# Fitting a minibinder to a heavy-metal-associated domain

How do you grip a surface that offers so little to hold? This site on a heavy-metal-associated domain-containing protein from Burkholderiaceae sets glycines, alanines and cysteines beside long, flexible, positively charged side chains. Our 93-residue helical binder faces both kinds of chemistry at once.

Target sequence: MNVWDLEVTGMTCGGCAAKVKRAVTSLDPTAEVTVDLDRGHVQVHTLRQQGEIEAKIQSLGYGVAAASV

Starting binder: SPTEDLWFIAEDFIEAVKEAPDAEAAIEANEKAATDKIINFFKKNPEEKIDAKKVADEIKTFYEKDKEEVPADQQEKYQLGIDKIVEIIKKAG

Computed backbone of the complex, before any changes:
Amino acid sequence: MNVWDLEVTGMTCGGCAAKVKRAVTSLDPTAEVTVDLDRGHVQVHTLRQQGEIEAKIQSLGYGVAAASV
Amino acid sequence: SPTEDLWFIAEDFIEAVKEAPDAEAAIEANEKAATDKIINFFKKNPEEKIDAKKVADEIKTFYEKDKEEVPADQQEKYQLGIDKIVEIIKKAG
Repeated sequence: MNVWDLEVTGMTCGGCAAKVKRAVTSLDPTAEVTVDLDRGHVQVHTLRQQGEIEAKIQSLGYGVAAASV
Repeated sequence: SPTEDLWFIAEDFIEAVKEAPDAEAAIEANEKAATDKIINFFKKNPEEKIDAKKVADEIKTFYEKDKEEVPADQQEKYQLGIDKIVEIIKKAG
């Protein structure tokens, strides 16, 4: 199980977070997604690779980058 | 956030209704599951005193704006899903 920490721009409220969760869960039904709207961070526990998760979130129209460690 | 699960329940319900060929049949098929999840949410958060009417209104406002991005021939179904899930949240809280 991988843990990806992503910086996601363009999310403004709970609806944006819900769309991100739905998108990631559609890719990996076992994924655990935590969204911090105030910081624009998304943490994903998934079997998928980081790039797959990033591409999925980008397809919603959000900016995505790997969070700095 | 304490209301995050309500937003996820709403998203799943609204999209399921929009994607269905018959919106009223989809509402009927999904209503009980959504209701049970929402009731369970409020049971798990009794001390939060979450304002269900306020959250339902926020959900309504967001999804009615989002409806503008939905294809015109699906917008009526989208609105039906919005109206129903908002009603369920208000009644359960």

All structures and binding outcomes here are computed predictions, not laboratory measurements. Each design makes one or more swaps in the incumbent, the best binder so far.

## Serine in place of Asp66

Asp66, on the binder's third helix, forms a salt bridge with target Lys19. How should this design rank against the incumbent?

Result: Below it in predicted binding. No reliable pose emerges, but short, neutral serine probably cannot replace the charge pairing.

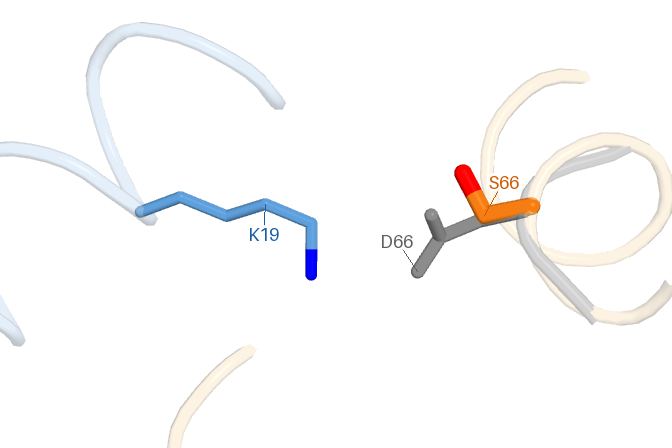
Serine (orange) in place of Asp66 (gray), overlaid on the earlier pose, with target Lys19 (blue). Dashes in these pictures mark polar contacts in a single prediction; some don't hold up in repeat predictions, and the text doesn't count them.

## Serine in place of Trp7, glycine in place of Glu11, alanine in place of Phe62

On the first helix, Trp7 covers target Gly14 and Gly15, while Glu11 touches Ala18 and Arg22 and pairs with Lys19. Third-helix Phe62 meets target Cys13, Gly15, Cys16 and Lys19. How does this design stack up?

Result: Behind the incumbent in predicted binding, with an uncertain pose. All three swaps shrink side chains, presumably sacrificing contact surface.

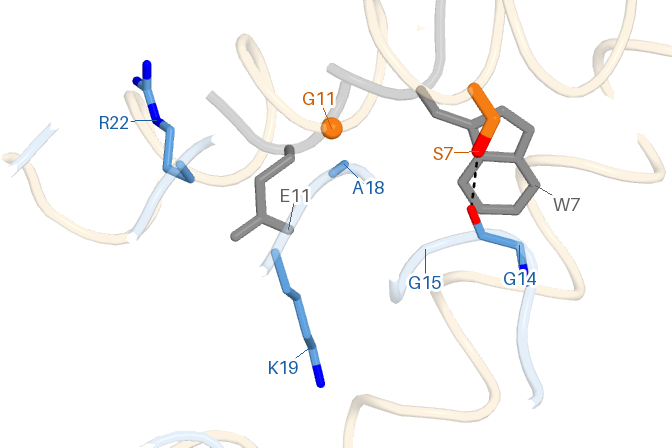
Glycine in place of Glu11 and serine in place of Trp7, with target Gly14, Gly15, Ala18, Lys19 and Arg22.

## Aspartate in place of Glu4, proline in place of Asp12, lysine in place of Tyr78

On the first helix, Glu4 grazes target Val35 and Asp12 pairs with Arg22. Fourth-helix Tyr78 brushes target Lys19. What happens to the favorability of binding?

Result: It is predicted to fall, and the pose is unresolved. Proline may disrupt the helix, though its effect is not isolated.

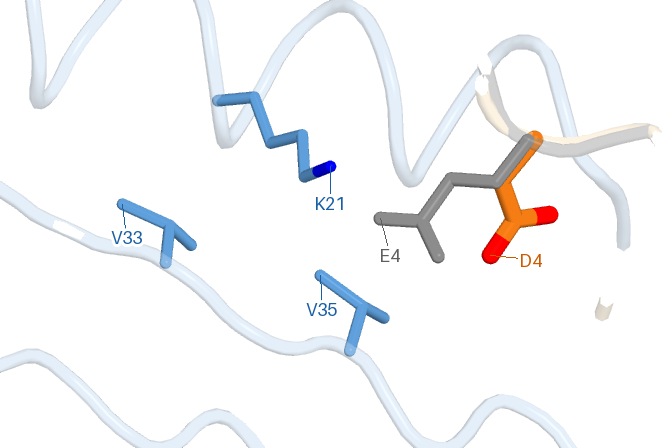
Aspartate in place of Glu4, overlaid on the earlier pose, with target Lys21, Val33 and Val35.

## Glutamine in place of Phe8

First-helix Phe8 rests against target Lys21 and Arg22. Which should bind more strongly, this design or the incumbent?

Result: The incumbent, by prediction. Glutamine cannot be placed reliably, but an aromatic ring plausibly suits the hydrocarbon stems of those target residues better.

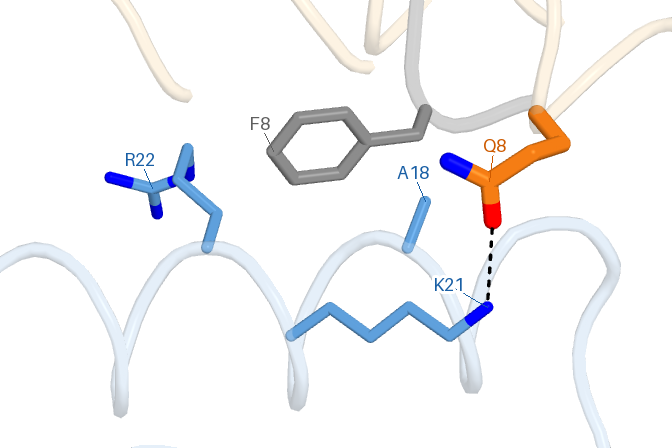
Glutamine in place of Phe8, with target Ala18, Lys21 and Arg22.

## Leucine in place of Glu11, asparagine in place of Asp12, glutamine in place of Glu69

Glu11 and Asp12 form salt bridges with target Lys19 and Arg22, respectively. Third-helix Glu69 makes no lasting contact. Where does this design rank?

Result: About level in predicted binding, so the incumbent stays. Leu11 keeps the packing against target Ala18, Lys19 and Arg22, Asn12 hydrogen-bonds to Arg22, and Gln69 remains uninvolved. Binder positions 11 and 15 lose their bridges to Lys19, which nonpolar packing may offset.

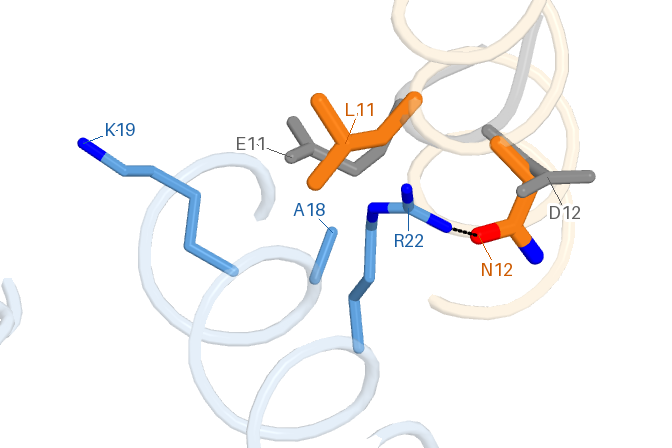
Leucine in place of Glu11 and asparagine in place of Asp12, with target Ala18, Lys19 and Arg22.

## Tyrosine in place of Phe8, aspartate in place of Glu11, glutamate in place of Asp12

Phe8 leans on target Lys21 and Arg22, while Glu11 pairs with Lys19 and Asp12 with Arg22. How does this design compare?

Result: Ahead in predicted binding, making it the new incumbent. Tyr8 lies against target Ala17, Ala18 and Lys21. Asp11 touches target Ala18 and bridges to Arg22, Glu12 disengages, and binder Glu15 loses its Lys19 bridge. The rearrangement may fit the target helix better, but no single swap can take the credit.

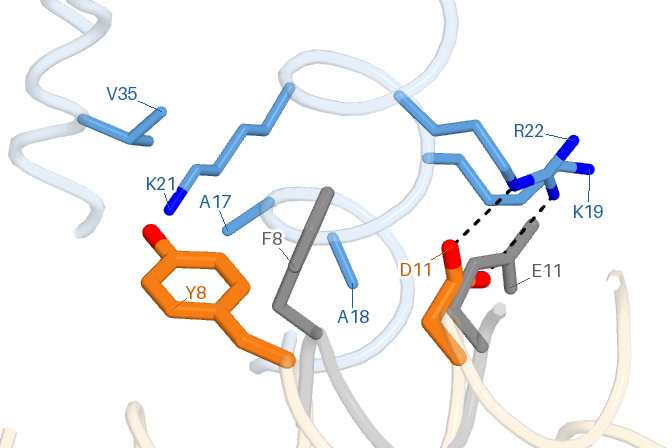
Aspartate in place of Glu11 and tyrosine in place of Phe8, with target Ala17, Ala18, Lys19, Lys21 and Arg22.

## Aspartate in place of Tyr8, aspartate in place of Glu15, tyrosine in place of Phe62

Tyr8 covers target Ala17, Ala18 and Lys21, first-helix Glu15 pairs with Arg22, and Phe62 sits by the target's cysteines. How is the favorability of binding affected?

Result: It drops sharply in the prediction, leaving no trustworthy pose. Burying a new charge or hydroxyl could be costly.

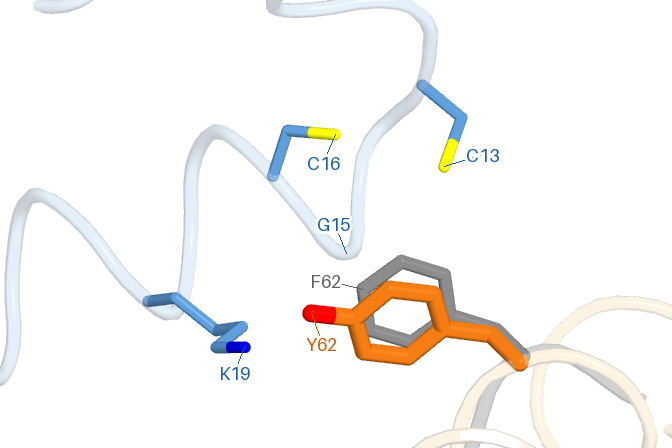
Tyrosine in place of Phe62, overlaid on the earlier pose, with target Cys13, Gly15, Cys16 and Lys19.

## Alanine in place of Pro2, aspartate in place of Glu15, glutamate in place of Asp66

Pro2, in a loop, has no regular partner. Glu15 bridges to target Arg22, and Asp66 to Lys19. Which is the stronger binder, this design or the incumbent?

Result: The incumbent is predicted stronger. Ala2 stays uninvolved, Asp15 keeps the bridge but loses packing, and Glu66 touches Lys19 without bridging. Binder Tyr8 trades target Ala17 and Ala18 for Arg22. New contacts, binder Asp11 bridging to Lys19 and Glu12 touching Arg22, apparently fail to compensate.

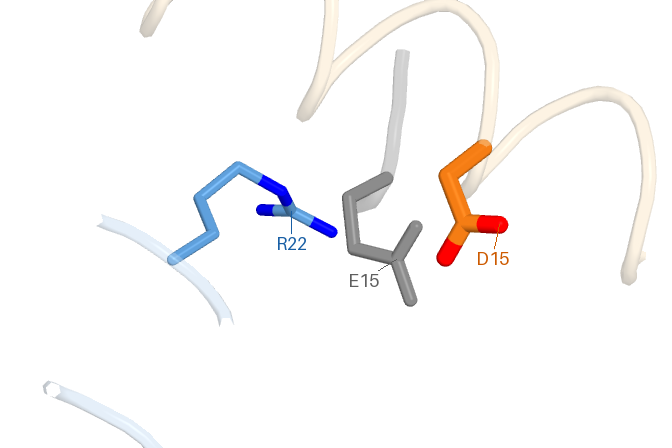
Aspartate in place of Glu15, with target Arg22.

## Phenylalanine in place of Tyr8, asparagine in place of Asp11, tryptophan in place of Tyr63

Tyr8 meets target Ala17, Ala18 and Lys21, and Asp11 pairs with Arg22. Third-helix Tyr63 skims target Gly15 and Ala18. How should this design rank?

Result: Below the incumbent in predicted binding, without a dependable pose. Neutralizing Asp11 is one possible cause.

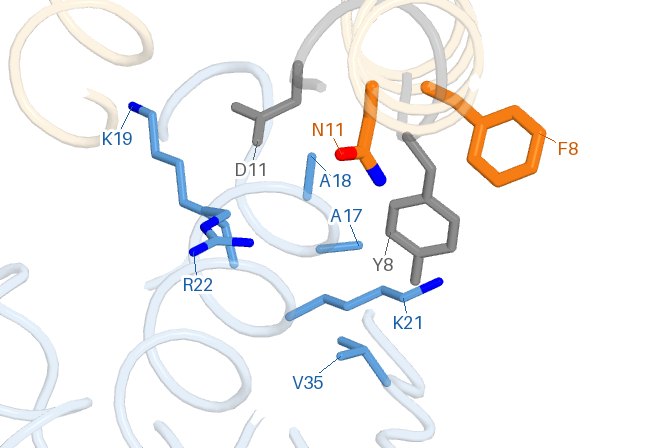
Phenylalanine in place of Tyr8 and asparagine in place of Asp11, with target Ala17, Ala18, Lys21 and Arg22.

## Leucine in place of Glu4

Glu4 makes only glancing contact with target Val35. How does this swap stack up?

Result: Far ahead in predicted binding, and it is carried forward. Leu4 settles against Leu37 in a target loop, probably burying a nonpolar patch that a charged glutamate suits poorly.

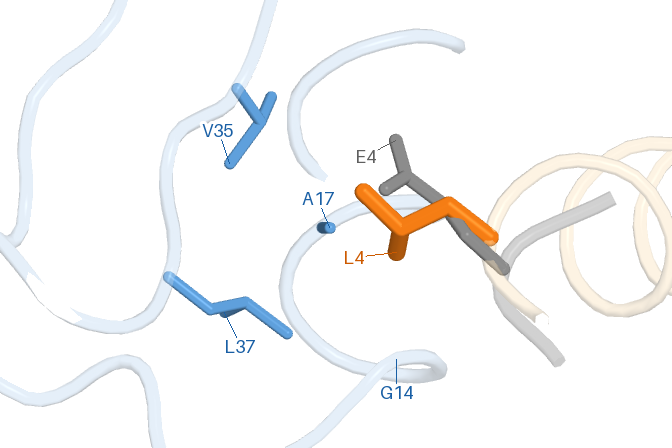
Leucine in place of Glu4, with target Gly14, Ala17, Val35 and Leu37.

## Phenylalanine in place of Trp7, aspartate in place of Glu15, phenylalanine in place of Tyr63

Trp7 covers target Gly14 and Gly15, Glu15 pairs with Arg22, and Tyr63 just reaches Ala18. What happens to the favorability of binding?

Result: It is predicted to fall steeply. Phe7 and Asp15 keep the same partners, while Phe63 loses touch. Binder Leu4 even gains target Gly14 and Ala17, and Asp11 adds a backbone hydrogen bond to Arg22. These contacts do not explain the drop.

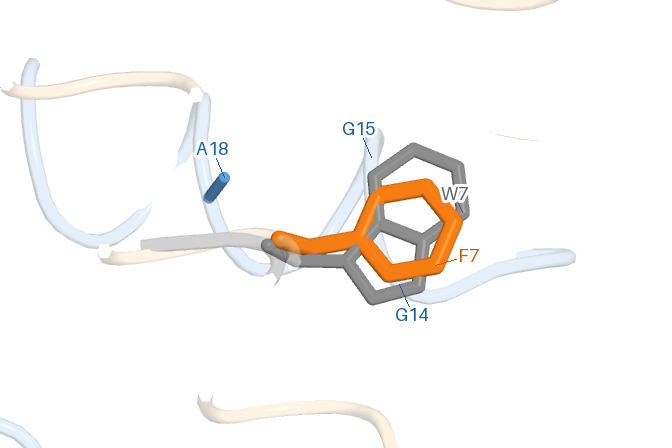
Phenylalanine in place of Trp7, with target Gly14, Gly15 and Ala18.

## Tryptophan in place of Tyr63

Tyr63 only brushes target Ala18. Does this design or the incumbent bind more strongly?

Result: The incumbent, as modelled. Trp63 makes fuller contact with Ala18, so the contacts leave the loss unexplained. Perhaps the bulkier ring is hard to accommodate.

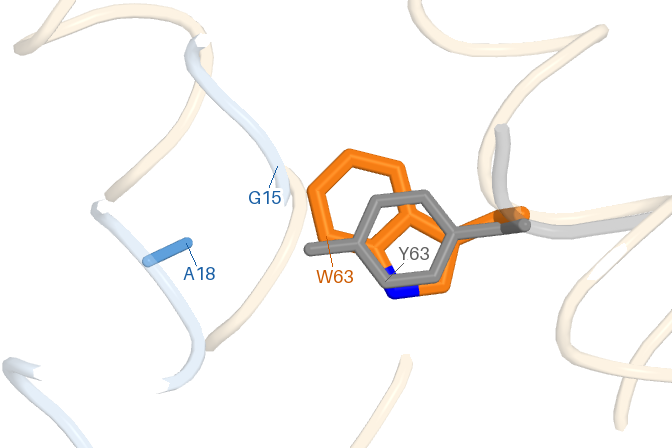
Tryptophan in place of Tyr63, with target Gly15 and Ala18.

## Glutamine in place of Trp7

Trp7 lies over target Gly14 and Gly15. Where does this swap rank?

Result: Far below the incumbent in predicted binding, with the pose in doubt. Glycines leave their backbone exposed, and a broad ring likely covers it better than a flexible, polar chain.

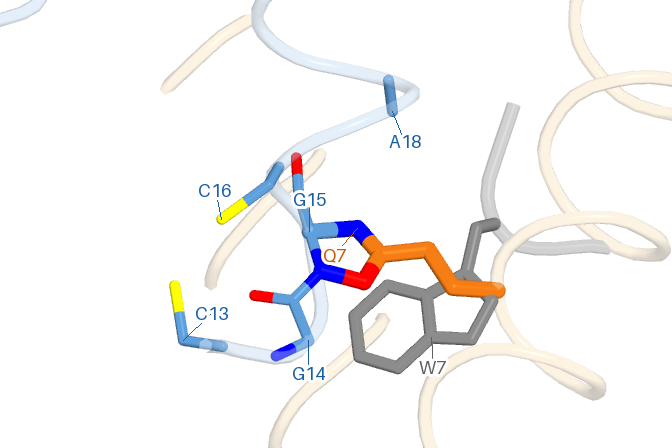
Glutamine in place of Trp7, with target Cys13, Gly14, Gly15, Cys16 and Ala18.

## Serine in place of Asp11, lysine in place of Glu15, tyrosine in place of Phe62

Both acids pair with target Arg22, while Phe62 contacts Cys13, Gly15 and Lys19. How does this design compare?

Result: Far behind in predicted binding, with no clear pose. Removing the acids and putting a positive charge near Arg22 probably hurts, and tyrosine may contribute.

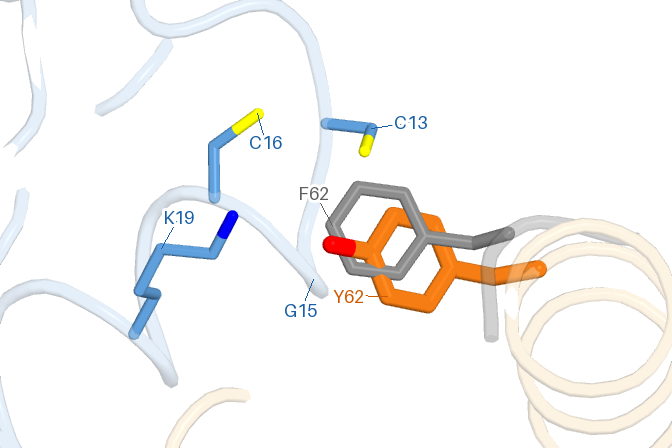
Tyrosine in place of Phe62, with target Cys13, Gly15, Cys16 and Lys19.

## Phenylalanine in place of Trp7

This time only the ring over target Gly14 and Gly15 changes. How is the favorability of binding affected?

Result: It goes down in the prediction. Phe7 still meets those glycines and binder Leu4 gains Gly14, but the smaller ring presumably covers less. The loss is milder than with Asp15 and Phe63 included, suggesting that one or both add a cost.

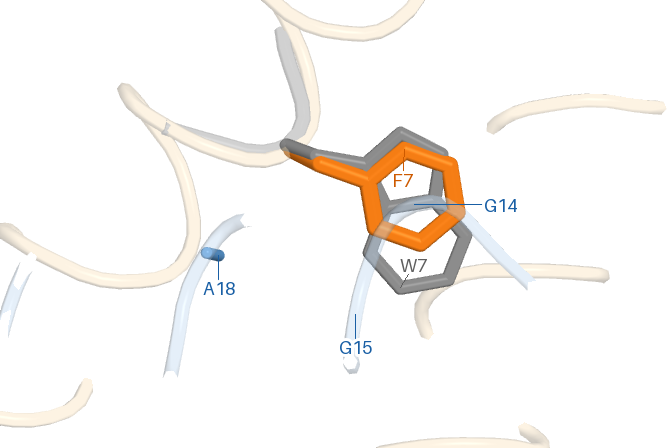
Phenylalanine in place of Trp7, with target Gly14, Gly15 and Ala18.

## Serine in place of Leu4

Leu4 nestles against target Leu37. Which binds more strongly, this design or the incumbent?

Result: The incumbent, by a wide predicted margin. Ser4 holds no lasting contact, suggesting that leucine's advantage comes from nonpolar packing rather than merely removing glutamate's charge.

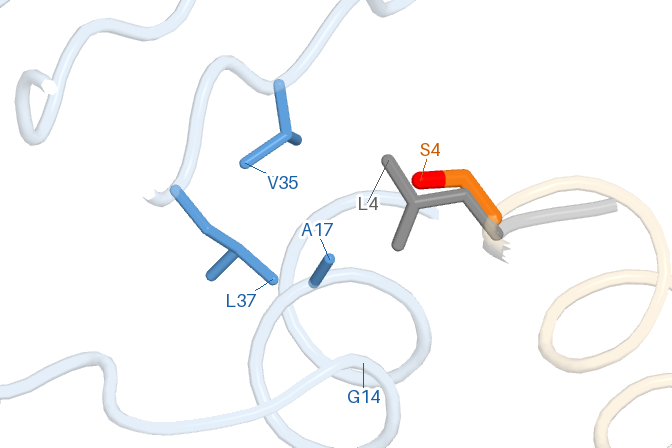
Serine in place of Leu4, with target Gly14, Ala17, Val35 and Leu37.

## What this target wants

The best design carries Leu4, Tyr8, Asp11 and Glu12. It is predicted to bind far better than the start, with a confidently modelled interface.

Final binder: SPTLDLWYIADEFIEAVKEAPDAEAAIEANEKAATDKIINFFKKNPEEKIDAKKVADEIKTFYEKDKEEVPADQQEKYQLGIDKIVEIIKKAG

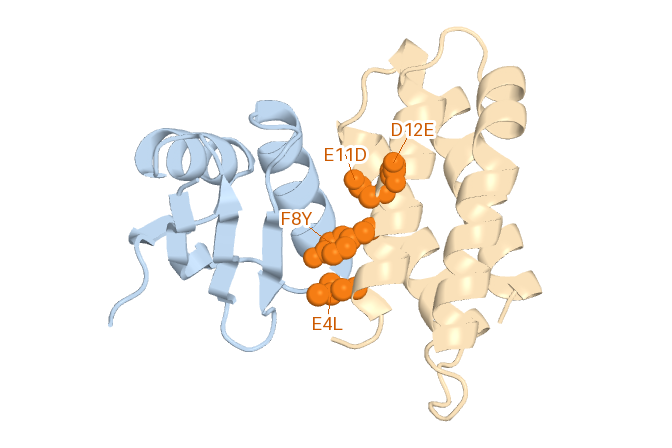
The final complex, with the target pale blue, the binder pale orange and changed side chains as orange spheres.

The predictions favor a first helix with leucine at position 4 against target Leu37, tryptophan at 7 over Gly14 and Gly15, and an aromatic ring at 8 beside Lys21. On the third helix, they favor aspartate at 66 paired with target Lys19. Single swaps support each choice.

Combined swaps more tentatively support binder Phe62 by target Cys13, and binder Asp11 and Glu15 around target Arg22, although leucine at 11 is tolerated in one combination.

The predictions argue against small or polar replacements for Leu4 and Trp7, a smaller ring at 7, and tryptophan at 63. Designs that shorten Glu15, reverse its charge, add a hydroxyl to Phe62 or put proline in the first helix also fare worse, though always alongside other swaps.